User: Which surface of this target, a DUF6455 domain-containing protein from Pseudooceanicola, does the antibody Fv cover?

Target: MRTLGDTNTHVFLLKRMARATGADLSPMEEAAWSAAVTRCRSCACPGLCEAKLETAERTGDGMSEAPGFCENRDLLRSLRP

Starting Fv: VH: EVQLVQSGAEVKKPGASVKVSCKASGYTFTNFAIHWVRQAPGQGLEWMGRINAENGVTNYAQKFQGRVTMTRDTSISTAYMELSRLRSDDTAVYYCARSPGGYWGQGTLVTVSS VL: QSVLTQPPSVSEAPRQRVTISCSGSSSNIGGDDLHWYQQLPGKAPKLLIYYVSDRPAGVSDRFSGSKSGTSASLAISGLQSEDEADYYCAALDESLDVYVFGGGTKLTVL

Here is the predicted structure of the unmutated complex.
């Protein structure tokens, strides 16, 4: 069950986006996690984010980078190996 | 870094088949589909199909349905494209790409001539 | 024979701006899985724009993308001689779950 604004919902969206873009979240410390989840909770486009993730996961295509509307785009870019 | 390295150039006669390999490195192979795109001399890019690297499910362009087979071997992070019943208009450079096109192999020239 | 329609060629003077169009249908360009590739002579294609208007890291902001309905546009400002290349649009056709390409546009910088 996904409820927008819920912290767990946005942790899962961030993890899905990381997998889709090839970012490695393992080095993130608690403060970075808290900031990233806060940015995701304030996102104006959670429905569009979820739709793009669904397509990326269904086709197996993933994403070259996170979409431009994603407030964590720079973070995810910096965490690619 | 992400790299896709393809097998070398091939010369084939009409009616033969060709199998091109694409070895991936620098990322988790099963997380991203591999696409195959070809380009005949002096022509544009032509999408041939895609293989989901995790589960092996393929989607082919209608033009190639029945002649193309895409496979992968996850143990060596390698994708393959086999095109059968070759004819002269199959002469092209064949590219693999990690979708949606952010990383491309170097291309493999396949020449079909009698 | 290309599903997406692009002009075969465009040309413009250095430092000017050019646009390259890409026309399709609601099942392909109507979605947001639309991307642009640059192919320099003798090279593999390079991703230039993804998801209509987003730029990957390392791509100059002289390149921009947009769409309206079933027509997409790539704009290149401040044209330089190194921009001479072929440019392709490509999109996911969501009804067939396949990708479709434009026929390509050769850009000449005069």
């Amino acid at each position: 069950m996904r409820t927008l604004g819920d912290t767990n919902t946005h942790v899962f969206l961030l993890k899905r986006m990381a997998r889709a873009t090839g970012a490695d979240l393992s080095p993130m410390e608690e403060a970075a996690w808290s900031a990233a989840v806060t940015r995701c909770r304030s996102c104006a486009c959670p429905g569009l984010c979820e739709a793009k993730l669904e397509t990326a996961e269904r086709t197996g295509d993933g994403m070259s980078e996170a979409p431009g509307f994603c407030e964590n785009r720079d973070l995810l870019r910096s965490l690619r190996p | 870094e992400v790299q896709l390295v393809q097998s070398g150039a091939e010369v084939k006669k009409p009616g033969a088949s060709v199998k091109v390999s694409c070895k991936a490195s620098g990322y988790t192979f099963t997380n991203f589909a591999i696409h195959w795109v070809r380009q005949a001399p002096g022509q544009g890019l032509e999408w041939m199909g895609r293989i989901n690297a995790e589960n092996g499910v393929t989607n082919y362009a209608q033009k190639f349905q029945g002649r193309v087979t895409m496979t992968r071997d996850t143990s060596i992070s390698t994708a393959y494209m086999e095109l059968s019943r070759l004819r002269s208009d199959d002469t092209a450079v064949y590219y693999c790409a990690r979708s949606p096109g952010g990383y491309w192999g170097q291309g493999t020239l396949v020449t079909v001539s009698s | 024979q290309s599903v997406l329609t692009q002009p075969p060629s465009v040309s413009e003077a250095p430092r000017q701006r050019v646009t390259i169009s890409c026309s399709g249908s609601s099942s392909n360009i109507g979605g947001d899985d639309l991307h642009w590739y640059q192919q320099l002579p003798g090279k593999a294609p390079k991703l230039l724009i993804y998801y209509v208007s987003d730029r990957p890291a390392g791509v100059s902001d002289r390149f921009s993308g947009s769409k309206s309905g079933t027509s997409a546009s790539l704009a290149i400002s401040g044209l330089q001689s190194e921009d001479e290349a072929d440019y392709y649009c490509a999109a996911l056709d969501e009804s067939l779950d396949v990708y479709v390409f434009g026929g390509g546009t050769k850009l000449t910088v005069l």

Advisor: It covers the loop from G60 to G68 and nearby helical residues, including R19, K52, R58 and R73. Numbering runs sequentially along each chain; antibody residues are marked HC (heavy chain) or LC (light chain), and unmarked ones are the target's. All structures and binding effects here are model predictions, so experiments might disagree.

User: The starting Fv is the template. One mutant changes HC N to V at position 31, F to L at 32 and A to K at 33, plus LC A to E at 57. The originals contact R19, the A20 region, G60 and E65/R77, respectively. How does it fare?

Advisor: It underperforms badly in silico, with no reliable pose. Several contacts change together, so no single substitution can be blamed.

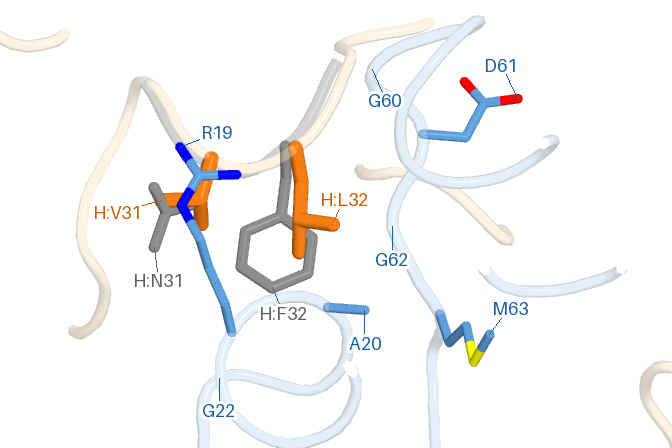
HC F to L at 32 and N to V at 31, overlaid on the template's pose near R19 and A20, with old side chains gray, new ones orange and the target blue. In every panel, a dashed line is a polar contact in that particular model; the discussion ignores those that don't recur across predictions.

User: What about HC F to L at 32, S to R at 99 and P to A at 100, with LC D to R at 32? HC S99 hydrogen-bonds to D61's backbone, HC P100 grazes D61 and S64, and LC D32 grazes K52.

Advisor: This is a much poorer predicted binder, without a dependable pose. Arginine near K52 may bring charge repulsion.

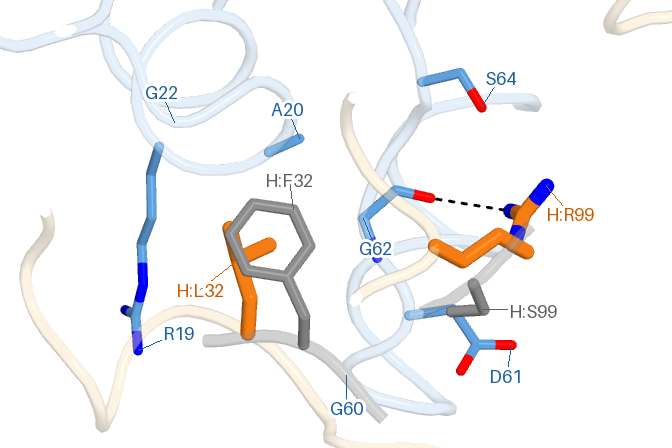
HC F to L at 32 and S to R at 99, near A20 and D61.

User: And HC F to L at 32 and A to I at 33, with LC Y to N at 51 and Y to F at 99? LC Y51 lies against K52, M63 and P67; LC Y99 skims D61.

Advisor: Predicted binding weakens sharply, and the pose is uncertain. Losing aromatic rings may cost packing surface.

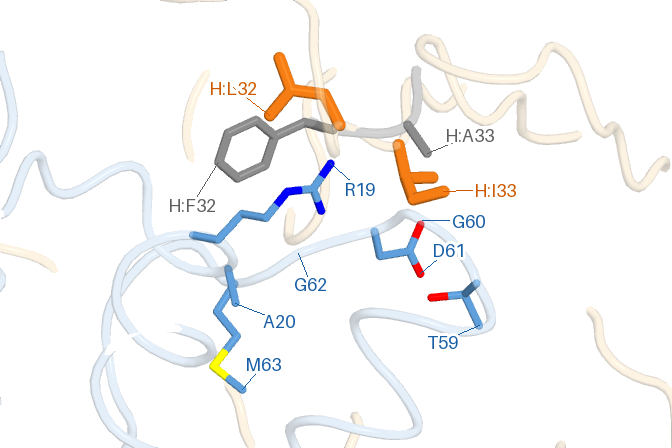
HC F to L at 32 and A to I at 33, overlaid on the template's pose near A20 and G60.

User: LC Y50 rests on E65 and hydrogen-bonds to R73 and A66's backbone, while LC P56 brushes R73 and R77. Suppose LC takes Y to L at 50 and P to R at 56?

Advisor: The mutant underperforms heavily in silico. Leucine still meets E65 but cannot make those hydrogen bonds, a plausible cost. The arginine finds no stable partner.

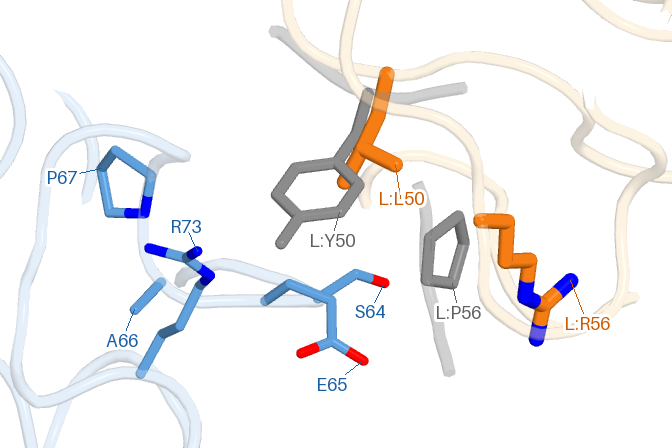
LC Y to L at 50 and P to R at 56, near E65 and R73.

User: Take HC G to L at 26, with LC D to Y at 33, Y to R at 50 and D to E at 97. HC G26 skims P81, LC D33 skims T55, and LC D97 salt-bridges R58.

Advisor: Together they are predicted to weaken binding greatly, leaving no trustworthy pose. Arginine at LC 50 might repel R73.

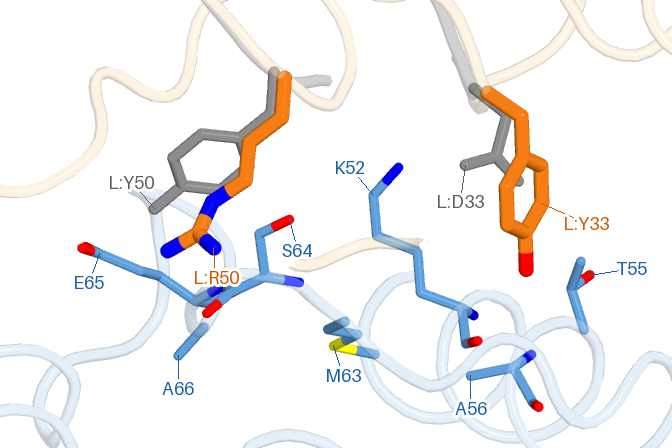
LC Y to R at 50 and D to Y at 33, overlaid on the template's pose near T55 and E65.

User: How about HC A to L at 33 and Y to D at 103? The alanine makes a backbone hydrogen bond with G60; the tyrosine grazes R80.

Advisor: That gives a far poorer predicted binder with an unsettled pose. Such close backbone pairing may leave little room for leucine.

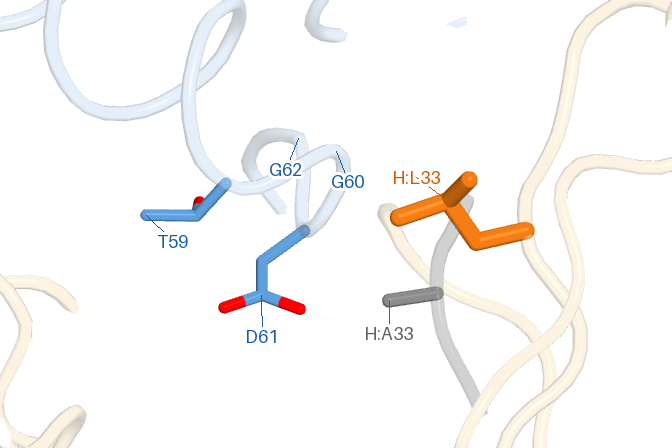
HC A to L at 33, near G60 and D61.

User: Or HC A to E at 33 and P to N at 100, both beside the target's loop?

Advisor: It underperforms severely in silico and cannot be placed confidently. Glutamate could crowd the loop or repel D61.

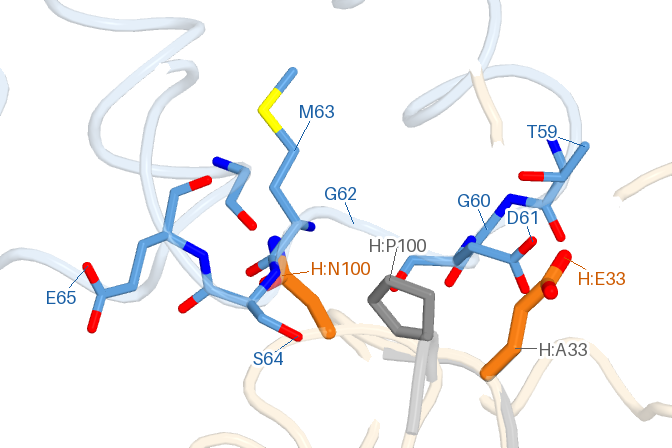
HC P to N at 100 and A to E at 33, overlaid on the template's pose near G60 and D61.

User: What if HC P to Y at 100, near S64, accompanies LC Y to E at 50, against E65?

Advisor: Expected binding is much weaker, with no convincing pose. Added bulk or neighboring negative charges could be responsible.

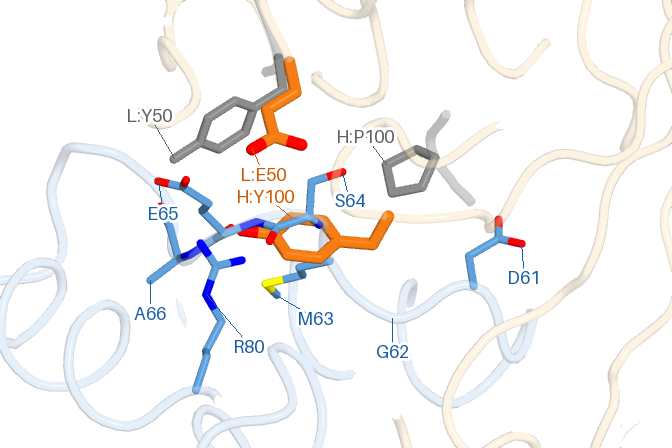
LC Y to E at 50 and HC P to Y at 100, near S64 and E65.

User: Consider HC S to I at 99, with LC I to L at 29, D to E at 54 and L to V at 96. The serine bonds to D61's backbone and the aspartate to G68's; the others lack steady contacts.

Advisor: This mutant outperforms in silico and becomes the template, carrying all its substitutions. LC E54 keeps the G68 bond, while HC I99 only brushes D61. LC Y50 gains S64 but loses its A66 bond, and LC Y51 loses K52 and P67. These contacts don't explain the gain.

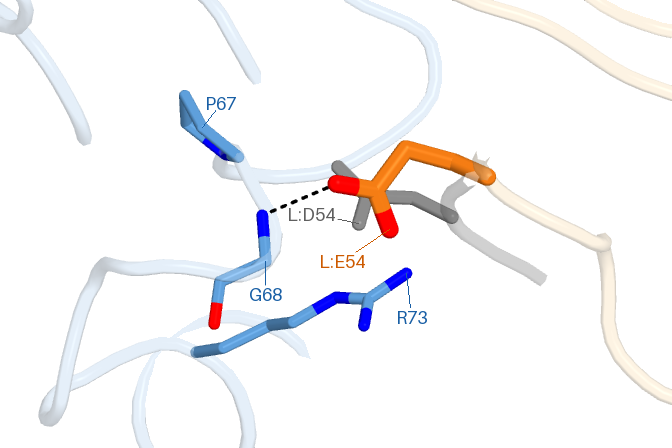
LC D to E at 54, near G68 and R73.

User: Now HC R to G at 50, E to N at 54 and G to Y at 101, plus LC Y to N at 51? The originals salt-bridge D61, salt-bridge R19, graze S64 and lean on M63, respectively.

Advisor: It is a far poorer predicted binder, lacking a credible pose. Removing the charged partners of D61 and R19 probably contributes.

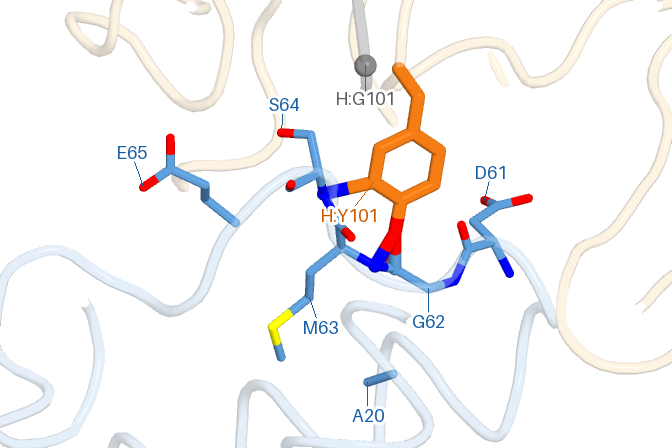
HC G to Y at 101, near M63 and S64.

User: And HC F to Y at 32, A to P at 33 and R to N at 98, with LC D to I at 32? The phenylalanine covers A20 and G62, alanine pairs with G60, aspartate skims K52, and arginine has no regular partner.

Advisor: These are predicted to weaken binding drastically, and the pose is unresolved. Proline lacks a backbone NH, which may disrupt the G60 pairing.

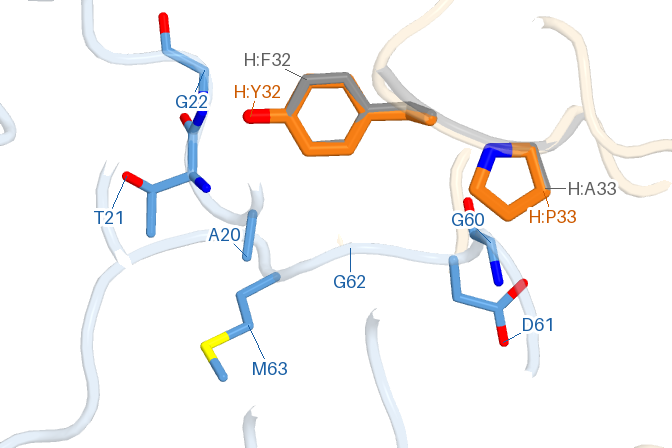
HC F to Y at 32 and A to P at 33, overlaid on the template's pose near A20 and G60.

User: What about LC N to L at 28 and Y to W at 99? The asparagine has no lasting contact, and the tyrosine just reaches D61.

Advisor: The result is a better predicted binder and the new template, with both substitutions. LC W99 hydrogen-bonds to D61, presumably through its indole NH, while LC L28 stays off the target. LC Y50 regains A66 and LC Y51 regains K52 and P67, though HC F32 loses T21. Tryptophan is the likelier contributor, but it isn't tested alone.

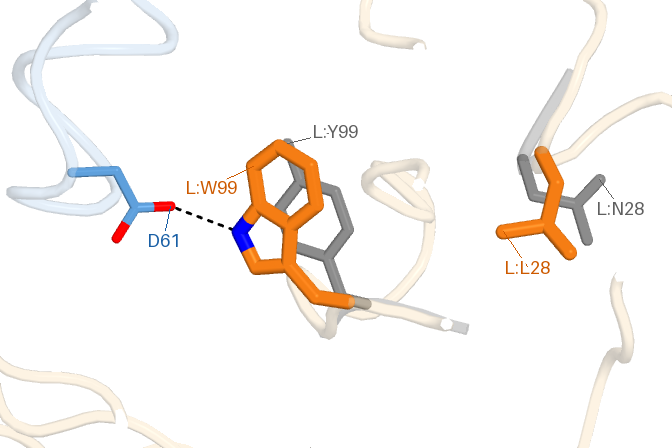
LC Y to W at 99 and N to L at 28, with D61.

User: HC N31 hydrogen-bonds to R19, and HC F32 covers A20, G22 and G62. What follows from HC N to L at 31 and F to W at 32?

Advisor: A large drop in predicted binding. Leucine touches R19 without the hydrogen bond, and tryptophan shifts onto T21, G62 and M63. The larger ring may displace the Fv, since LC contacts rearrange too.

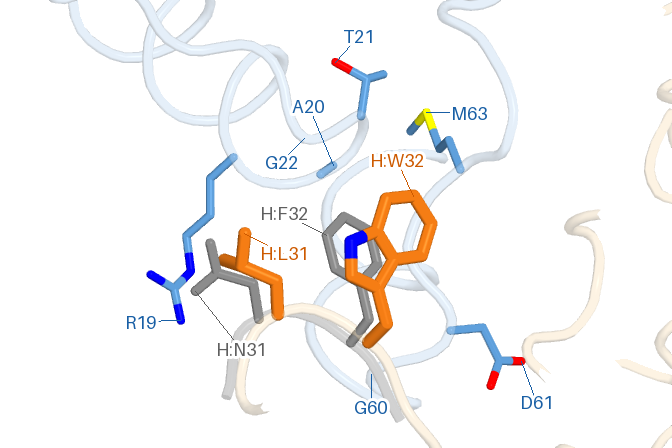
HC F to W at 32 and N to L at 31, near R19, T21 and M63.

User: How does LC D to Y at 33, skimming T55, combine with LC Y to S at 50, which bonds to A66 and R73?

Advisor: The pair underperforms in silico. The new tyrosine settles against T55, but serine only grazes S64, probably too short to reach the old partners.

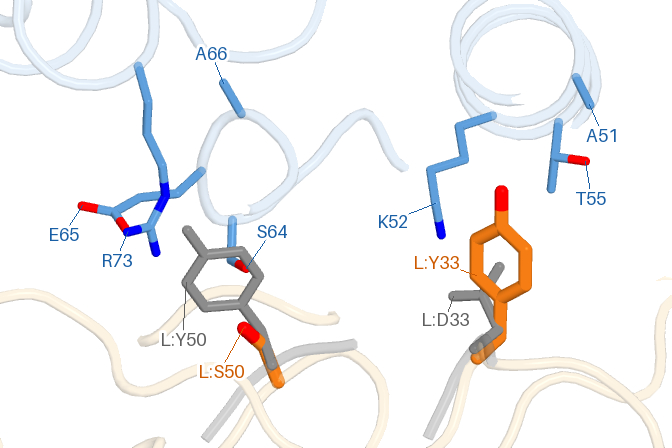
LC Y to S at 50 and D to Y at 33, near T55, S64 and R73.

User: Then HC I to F at 99, G to L at 101 and Y to I at 103, with LC Y to N at 51? The HC residues lightly touch D61, S64 and R80, respectively; LC Y51 spans K52, M63 and P67.

Advisor: This is a much poorer predicted binder. HC L101 presses on S64, but the other new residues hold no contacts. Losing the ring at LC 51 likely contributes.

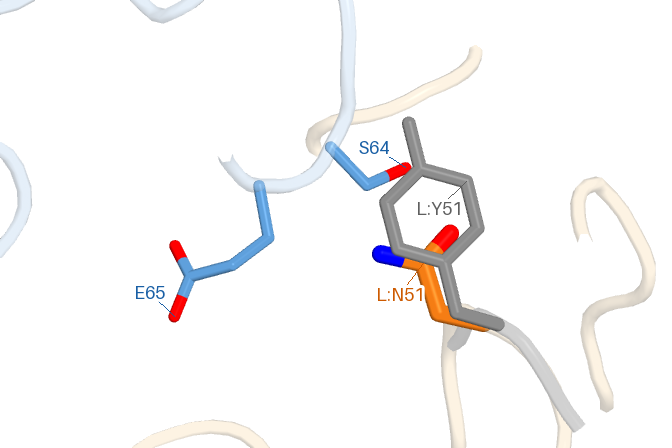
LC Y to N at 51 near S64 and E65, with the template laid onto the mutant's pose.

User: What of HC P to G at 100, with LC Y to F at 50, L to A at 92 and D to S at 97? Proline skims the loop, tyrosine bonds to A66 and R73, leucine grazes T55 and T59, and aspartate pairs with R58.

Advisor: It underperforms by a wide margin in silico. Glycine gains a backbone bond to S64 and LC D33 picks up R58, but LC A92 and LC S97 disengage. Phenylalanine packs without hydrogen bonding, suggesting the tyrosine hydroxyl matters.

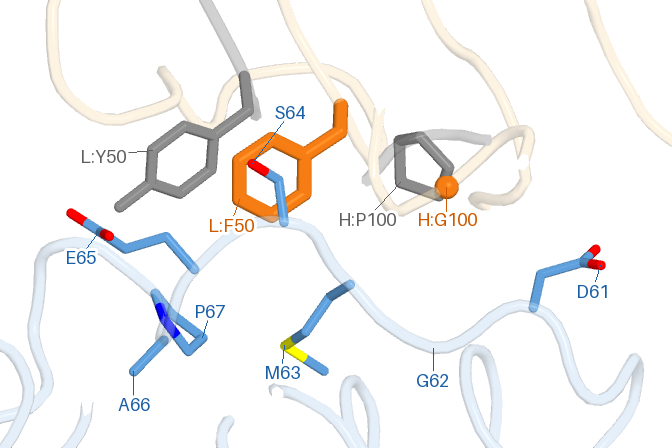
LC Y to F at 50 and HC P to G at 100, near S64 and E65.

User: And HC N to G at 31 and P to T at 100, with LC Y to V at 51 and E to K at 54? The originals contact R19, the loop, K52/M63/P67 and, through a salt bridge, R73.

Advisor: They are predicted to weaken binding greatly, with no secure pose. Lysine facing R73 could turn attraction into repulsion.

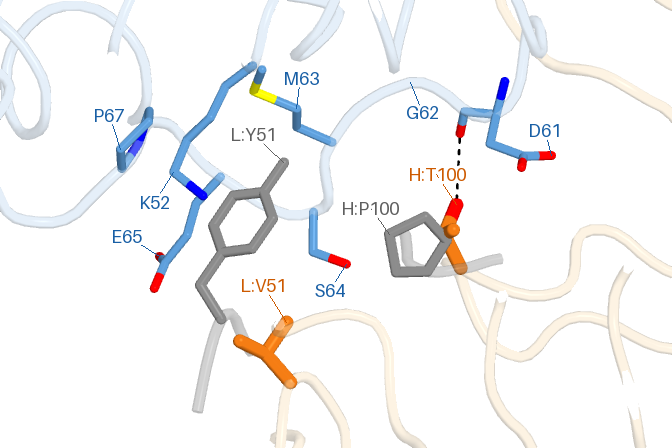
HC P to T at 100 and LC Y to V at 51, near M63, S64 and P67.

User: LC D32 now salt-bridges K52, as LC D97 does R58. What about LC D to P at 32 and D to E at 97?

Advisor: That makes a far poorer predicted binder. Glutamate keeps the R58 bridge, while proline only grazes K52. The lost K52 bridge or a distorted antibody loop may be responsible.

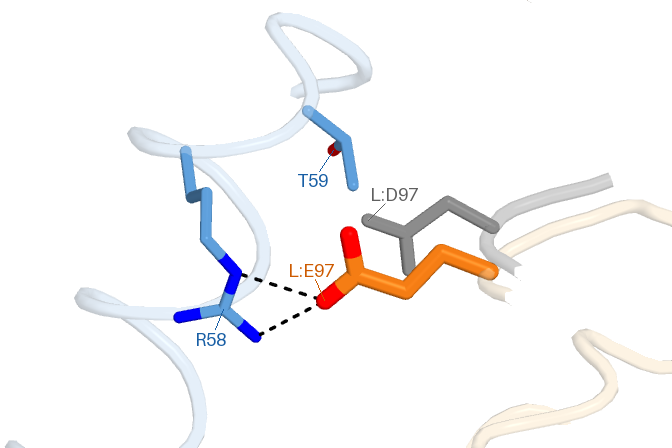
LC D to E at 97, near R58 and T59.

User: Which design is best overall, and what does this target want?

Advisor: The current template is best, a far better predicted binder than the start, with a confidently modelled interface. It carries HC I99 and LC L28, L29, E54, V96 and W99.

Final Fv: VH: EVQLVQSGAEVKKPGASVKVSCKASGYTFTNFAIHWVRQAPGQGLEWMGRINAENGVTNYAQKFQGRVTMTRDTSISTAYMELSRLRSDDTAVYYCARIPGGYWGQGTLVTVSS VL: QSVLTQPPSVSEAPRQRVTISCSGSSSLLGGDDLHWYQQLPGKAPKLLIYYVSERPAGVSDRFSGSKSGTSASLAISGLQSEDEADYYCAALDESVDVWVFGGGTKLTVL

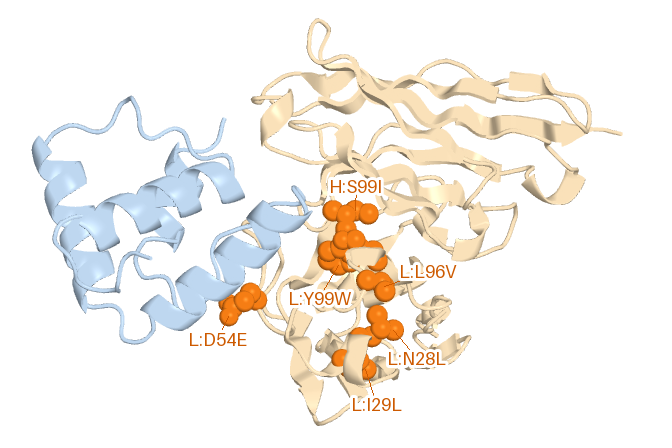
The final complex, with the target pale blue, the Fv pale orange and side chains differing from the start as orange spheres.

The predictions favor surrounding D61 with hydrogen-bond donors: HC H35, positively charged HC R50 and LC W99. They favor acids facing the target's basic residues: HC E54 for R19, LC D32 for K52, LC D97 for R58 and LC E54 for R73. Polar HC N31 also holds R19, and LC A57 bonds to E65 through its backbone.

Aromatic rings supply the packing: HC F32 on A20 and G62, LC Y51 on M63 and P67, and LC Y50 on E65, where it also hydrogen-bonds to A66 and R73. Small HC A33 suits the close approach to G60.

The predictions argue against enlarging HC A33, replacing those rings or HC P100, and removing or reversing the paired charges. Because substitutions always come in groups, each single-position preference remains an inference.